# Fitting a helical minibinder to a phage head-tail joining protein

The starting design is a 70-residue minibinder that meets its target with two helices. The target is a phage head-tail joining protein domain-containing protein from Pirellulaceae, possibly just one domain of it.

Target sequence: MSLIDDALSLHADVLEGAAGEAVTYQFGDLTIAIEQAVRGQSRFDAVQSDGDVYTEVRTVDWIVRRALMIDPDTEETVEPSVGATITDVGGAVYDVIPSLNPTGWRWSDARRVSYRIHTTLRQSAS

Starting design: SSEEDIYLKEALGDTLFLIRPAKEMPPDSPERKFKMEAYKAFLEALYKNYFDVFNEENRKILEKLLKMVQ

This is the structural model for those sequences.
Amino acid sequence: MSLIDDALSLHADVLEGAAGEAVTYQFGDLTIAIEQAVRGQSRFDAVQSDGDVYTEVRTVDWIVRRALMIDPDTEETVEPSVGATITDVGGAVYDVIPSLNPTGWRWSDARRVSYRIHTTLRQSAS
Amino acid sequence: SSEEDIYLKEALGDTLFLIRPAKEMPPDSPERKFKMEAYKAFLEALYKNYFDVFNEENRKILEKLLKMVQ
Repeated sequence: MSLIDDALSLHADVLEGAAGEAVTYQFGDLTIAIEQAVRGQSRFDAVQSDGDVYTEVRTVDWIVRRALMIDPDTEETVEPSVGATITDVGGAVYDVIPSLNPTGWRWSDARRVSYRIHTTLRQSAS
Repeated sequence: SSEEDIYLKEALGDTLFLIRPAKEMPPDSPERKFKMEAYKAFLEALYKNYFDVFNEENRKILEKLLKMVQ
């Protein structure tokens, strides 16, 4: 285990304790209650139709330990899916979207302990 | 490795994204105190124990974060 991996483990532990939130993940009939998810951010440049890069796009990311993404019926881990939602305790809904990866997520660490799930805040109707 | 350096950069970026809302909390809030003390202790531990193995970019990011929690 490298010293960088040790630093990443310390980071994950501290941020879960200081900033972890209970959220609900939903995709179709699948509902997972996630006890601790950590907010982050990714940013990437959007490519315009003519191939030029004009716009920085930012996602709200959710860092979630893979061990917490368990289908309650099968008891197996699942990967996040584009089109899923994450709902925070305040009721705000975030849509899982493609970003740098068409899957809507990346690994958050080299040991593949946590998903980094890319989302955008769904605008509420008011 | 360069992959590990990228993950560390992203992790430091997450910390930056979390510090700003915490600093904007009411100054006498117990939640603000809890979060800011946790982030400070964490960043100081990173500096003490791992700074020498970070690449130059991540060293600069860590130094910036340390200033933000002082």

The binder's first helix lies across the target's N-terminal helical stretch and neighbouring strands. Its second helix follows that same stretch, from the target's Leu3 to Ala18. Every structure and change in binding described here is computed; none is measured. Each variant is built on the running best and compared with it, and substitutions always refer to the binder.

## Around the target's N-terminus

What does Leu8 to Met do? Predicted binding is essentially unchanged, so the starting design stays. Leucine rests on the target's Ile4 and methionine on the target's Leu8, trading one hydrophobic contact for another.

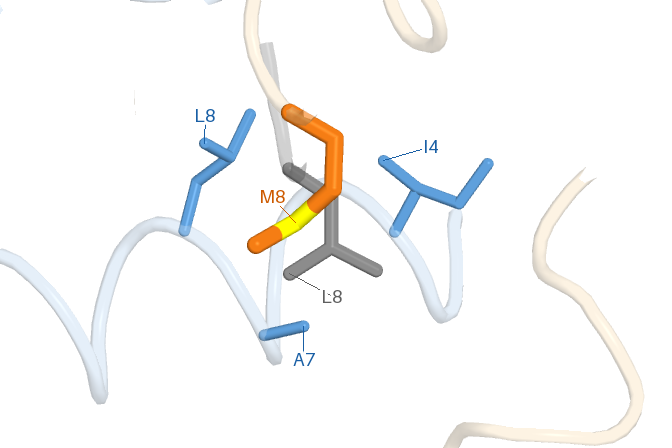
Leu8 to Met by the target's Ile4, Ala7 and Leu8, with the old side chain gray, the new one orange and target residues blue. Dashes in these pictures mark polar contacts in a single prediction; the text follows the consensus of the predictions, so the two can differ.

How do Glu4 to Leu, Tyr7 to Phe and Tyr50 to Lys fare together? They come out far behind in the prediction, with no reliable placement on the target. The original residues hydrogen-bond to the target's Ser2, lie against its Trp107 region and cover its Leu3, respectively. Any of the three changes could be responsible.

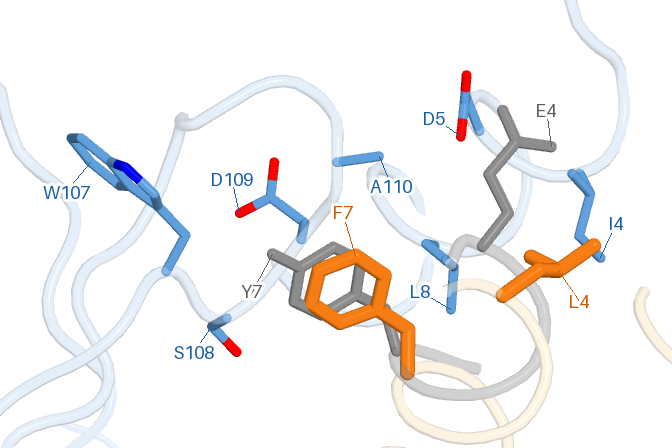
Tyr7 to Phe and Glu4 to Leu near the target's Ile4, Asp5, Leu8 and Trp107 to Ala110.

And Tyr50 to Met alone? The modelled interaction gets weaker. Methionine keeps the target's Leu3 and Ala7 but misses Asp6, while the binder's Leu8 and Phe54 also lose contacts. The cost may come from this wider loosening.

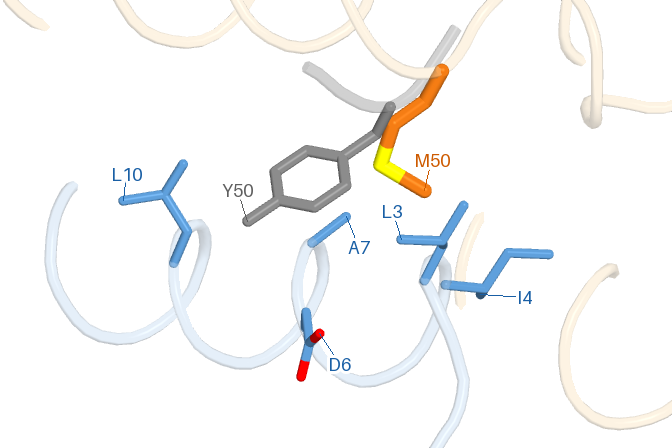
Tyr50 to Met by the target's Leu3, Asp6 and Ala7.

What about Tyr7 to Ser? It scores far below the running best, and the binder's position becomes uncertain. Tyrosine spans the target's Leu8, Trp107, Ser108, Asp109 and Ala110, a surface that little serine presumably cannot cover.

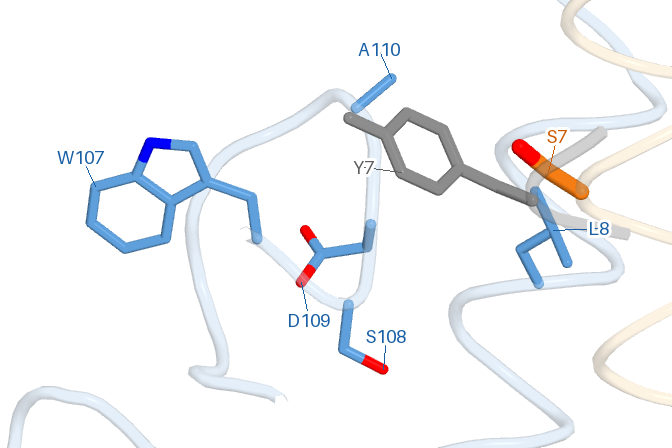
Tyr7 to Ser by the target's Leu8 and Trp107 to Ala110.

What follows from Glu4 to Met? Predicted binding is reduced, and the docking is again unreliable. Glutamate sits close to the like charge of the target's Asp5, but also touches Ile4 and hydrogen-bonds to Ser2. That bond, which methionine is poorly suited to make, may outweigh the repulsion.

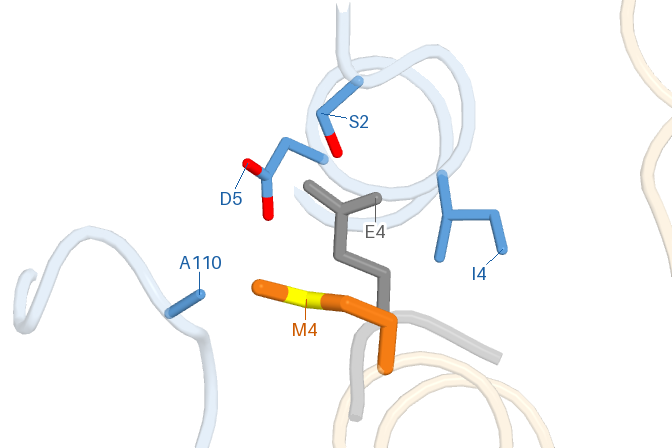
Glu4 to Met by the target's Ser2, Ile4 and Asp5.

## The middle of the interface

How does the model respond to Tyr7 to Val, Ala11 to Ser and Ala45 to Val? The variant is far inferior by the score, without a dependable bound arrangement. Ala11 normally nestles against the target's His11, and Ala45 only grazes its Leu10. Losing the ring at position 7 fits the serine result, though it is not isolated here.

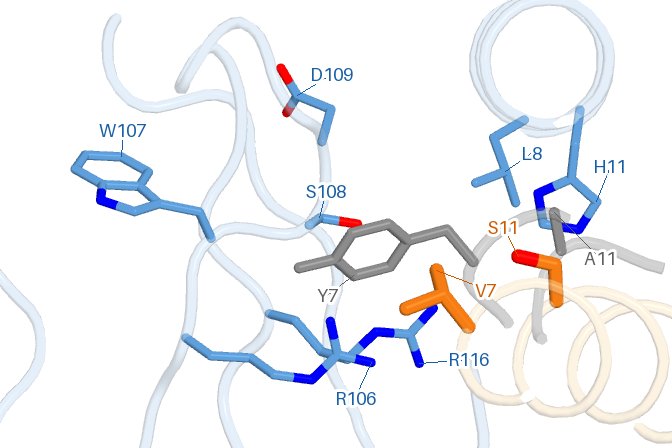
Tyr7 to Val and Ala11 to Ser near the target's Leu8, His11 and Trp107.

What of Glu10 to Trp, Ala11 to Ser and Phe17 to Asn? Predicted binding is greatly reduced, and no convincing complex emerges. Tryptophan cannot make Glu10's salt bridges to the target's Arg106 and Arg116, and asparagine lacks the ring that lies along the target's Arg39, Gly40 and Gln41. The individual costs cannot be separated.

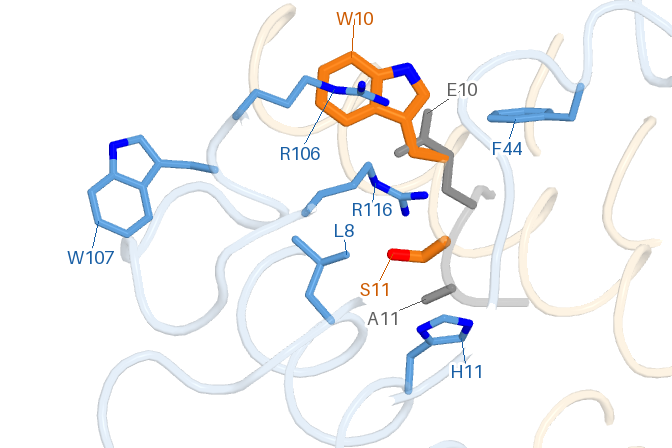
Glu10 to Trp and Ala11 to Ser near the target's His11, Arg106 and Arg116.

Where do Leu8 to Met, Pro21 to Glu and Leu46 to Trp lead? The modelled interaction gets stronger, and all three enter the running best. Met8 touches the target's Ile4, Ala7 and Leu8. Glu21 forms a salt bridge with the target's Arg39, where proline had no lasting contact. Trp46 retains leucine's contact with the target's Ala7, hydrogen-bonds to its backbone and reaches His11. A few contacts elsewhere disappear. Since Met8 alone was neutral, the other two probably contribute, in unknown shares.

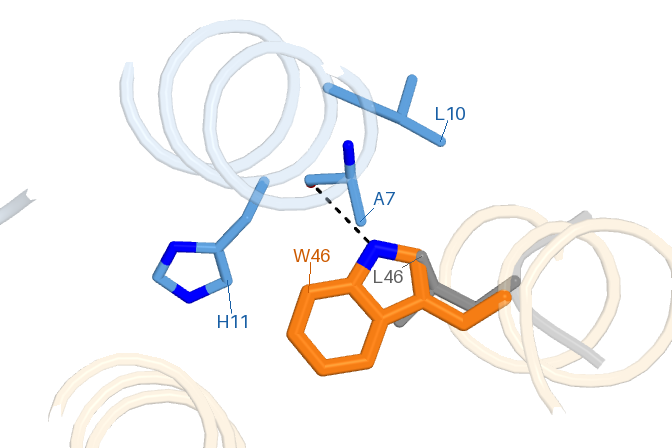
Leu46 to Trp by the target's Ala7, Leu10 and His11.

Does Lys9 to Tyr matter? The prediction hardly moves, and lysine stays. Either side chain leans on the target's Phe44, so the ring finds no new partner.

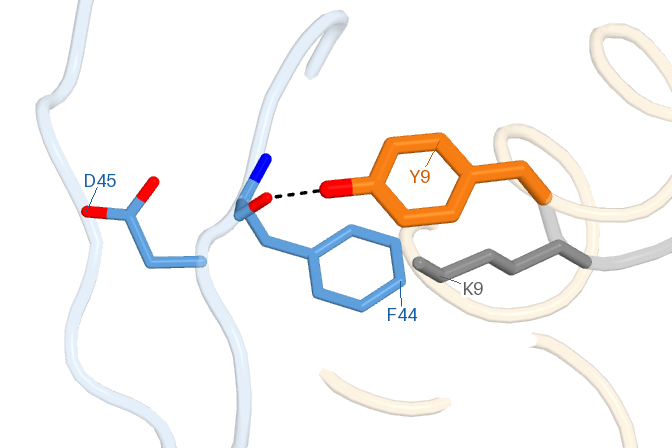
Lys9 to Tyr by the target's Phe44 and Asp45.

## Along the binder's second helix

What happens with Phe42 to Leu? It scores above the running best and is carried forward. Both residues contact the target's Leu10, His11 and Val14, so the contacts leave the gain unexplained. A smaller hydrophobic side chain may simply fit more comfortably.

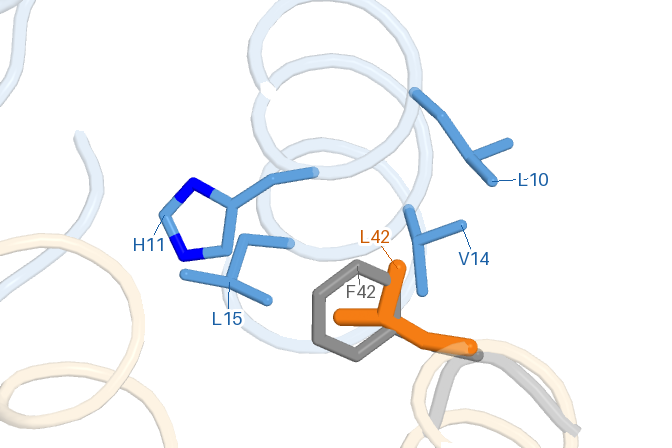
Phe42 to Leu by the target's Leu10, His11, Val14 and Leu15.

And Asp5 to Leu with Phe34 to Ser and Tyr50 to Phe? This combination falls far behind in the prediction. Leu5 picks up the target's Ile4 and Phe50 keeps tyrosine's partners, but Ser34 gives up the contact with the target's Ala18. That loss is a plausible cause, though untested alone.

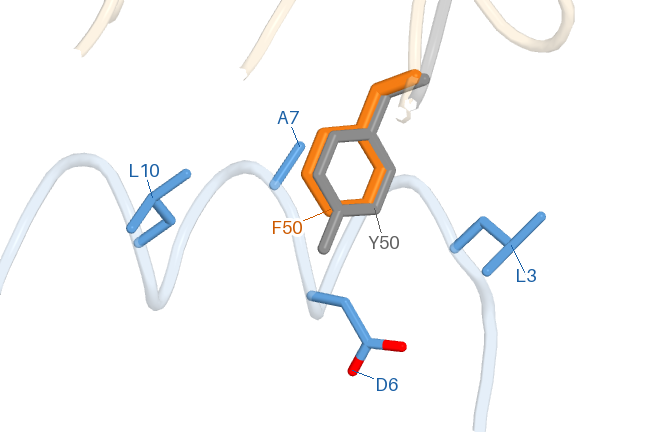
Tyr50 to Phe by the target's Leu3, Asp6, Ala7 and Leu10.

How does Trp46 to Gln compare? Predicted binding is improved, making this the running best. Glutamine preserves the packing and backbone hydrogen bond at the target's Ala7, and now hydrogen-bonds to His11, which tryptophan only pressed against. An amide can both donate and accept hydrogen bonds, which likely suits this spot. The binder's Met8 also gains contact with the target's His11, and Tyr39 with its Leu15.

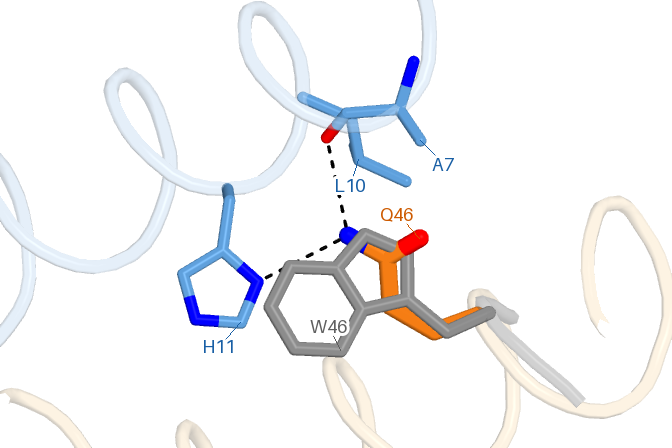
Trp46 to Gln by the target's Ala7, Leu10 and His11.

What does Tyr50 to Asn bring? It scores about level, and tyrosine remains. Of tyrosine's three target partners, asparagine keeps only Ala7, and the binder's Ala11 loses its backbone hydrogen bond to the target's His11. The contacts don't explain why this is tolerated when methionine, in an earlier background, was not.

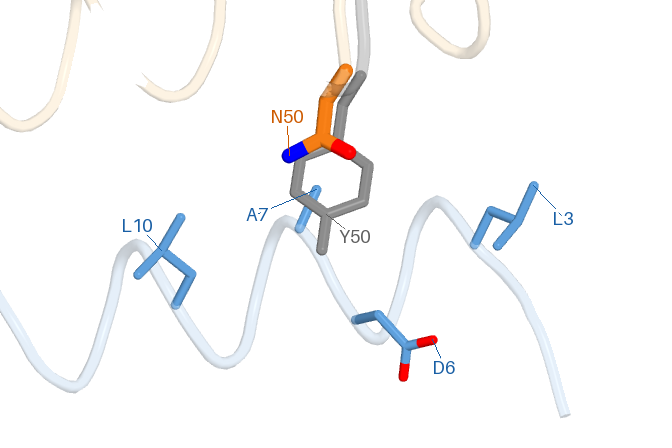
Tyr50 to Asn by the target's Leu3, Asp6, Ala7 and Leu10.

## Along the binder's first helix

What is the effect of Asp14 to Tyr? The modelled interaction gets weaker. Tyrosine touches more of the target and hydrogen-bonds to the backbone of its Val38, Gly40 and Asp61. However, aspartate's salt bridge to the target's Arg116 goes, as does the hydrogen bond from the binder's Lys35 to the target's Ala18. The charge pairing seems worth more than the extra surface.

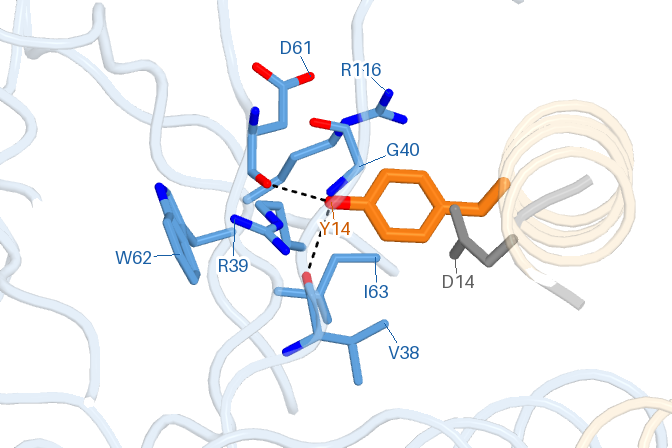
Asp14 to Tyr by the target's Val38, Gly40, Asp61 and Arg116.

How about Asp5 to Ala? Predicted binding is much the same, and the substitution is not kept. Aspartate only brushes the target's Ile4 and alanine makes no consistent contact, so little appears to be at stake.

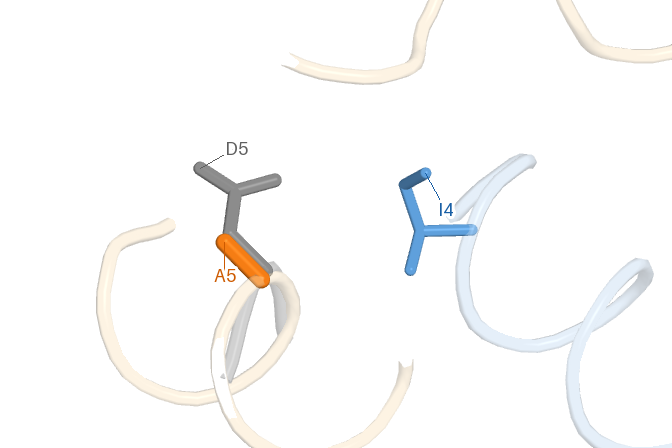
Asp5 to Ala by the target's Ile4.

What comes of Leu12 to Gly? It scores far below the running best. Leucine scarcely reaches the target's His11, yet without it the binder's Met8 and Gln46 lose interactions with that histidine, and Tyr39 slips off the target's Ala18. Glycine favors helices poorly and leaves a gap, so the damage may begin in the binder's own fold.

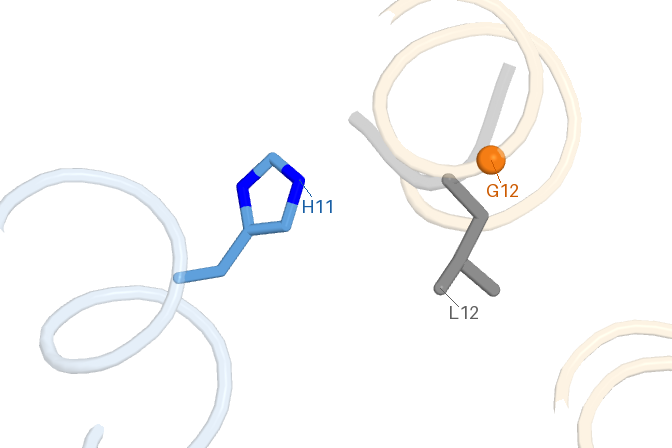
Leu12 to Gly by the target's His11.

## The edges of the interface

Does Ala45 to Leu make a difference? The two come out roughly even in the prediction, so alanine stays. Leucine turns a glancing touch on the target's Leu10 into proper packing, without evident benefit.

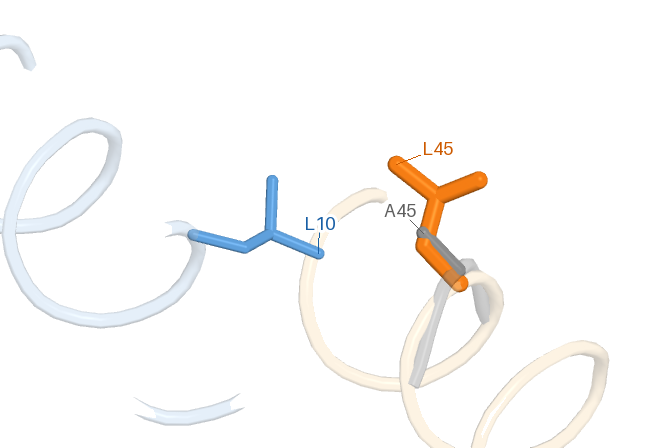
Ala45 to Leu by the target's Leu10.

How do Phe17 to Val, Lys35 to Tyr and Tyr50 to Phe combine? Predicted binding is about unchanged, and none is adopted. Val17 touches the target's Gln41 instead of Arg39 and Gly40, Tyr35 loses lysine's hydrogen bond to the target's Ala18 backbone, and Phe50 keeps tyrosine's contacts. These positions seem to allow some latitude, though opposing effects could cancel.

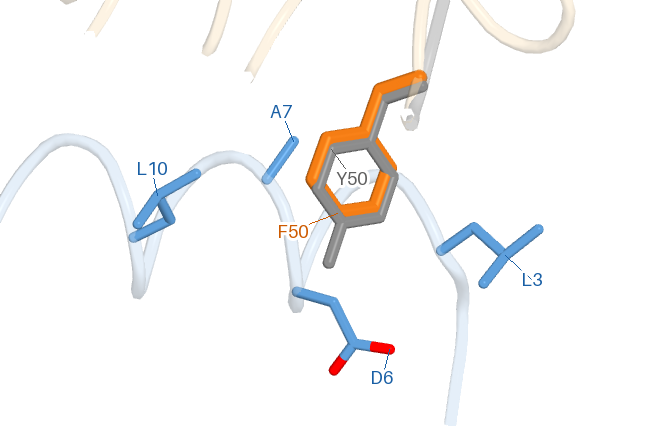
Tyr50 to Phe by the target's Leu3, Asp6, Ala7 and Leu10.

## What this target wants

The best design carries Met8, Glu21, Leu42 and Gln46. It scores far above the start, and its interface is predicted with confidence.

Final design: SSEEDIYMKEALGDTLFLIREAKEMPPDSPERKFKMEAYKALLEAQYKNYFDVFNEENRKILEKLLKMVQ

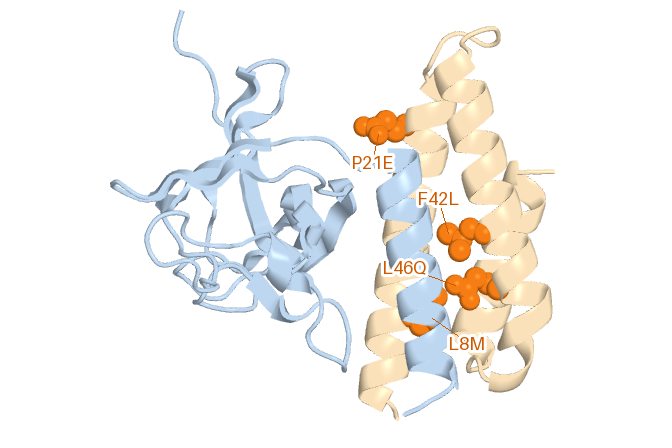
The whole final complex, with the target pale blue, the binder pale orange and side chains that differ from the start as orange spheres.

On the binder's first helix, the predictions favor tyrosine at 7 against the target's Leu8 and Trp107 to Ala110, and glutamate at 4 beside its Ser2. Acidic residues at 10, 14 and 21 match the target's Arg106, Arg116 and Arg39, although only position 14 was tested alone.

On the second helix, they favor leucine over phenylalanine at 42, against the target's Leu10, His11 and Val14, and glutamine at 46, hydrogen-bonding to its Ala7 and His11. Phe34 is probably worth keeping against the target's Ala18. Binder positions 5, 9 and 45 tolerate the single substitutions tried, while 50 gives mixed results.

The predictions argue against shrinking the binder's Tyr7, making Glu4 hydrophobic, putting glycine at 12, or trading Asp14's salt bridge for a larger footprint.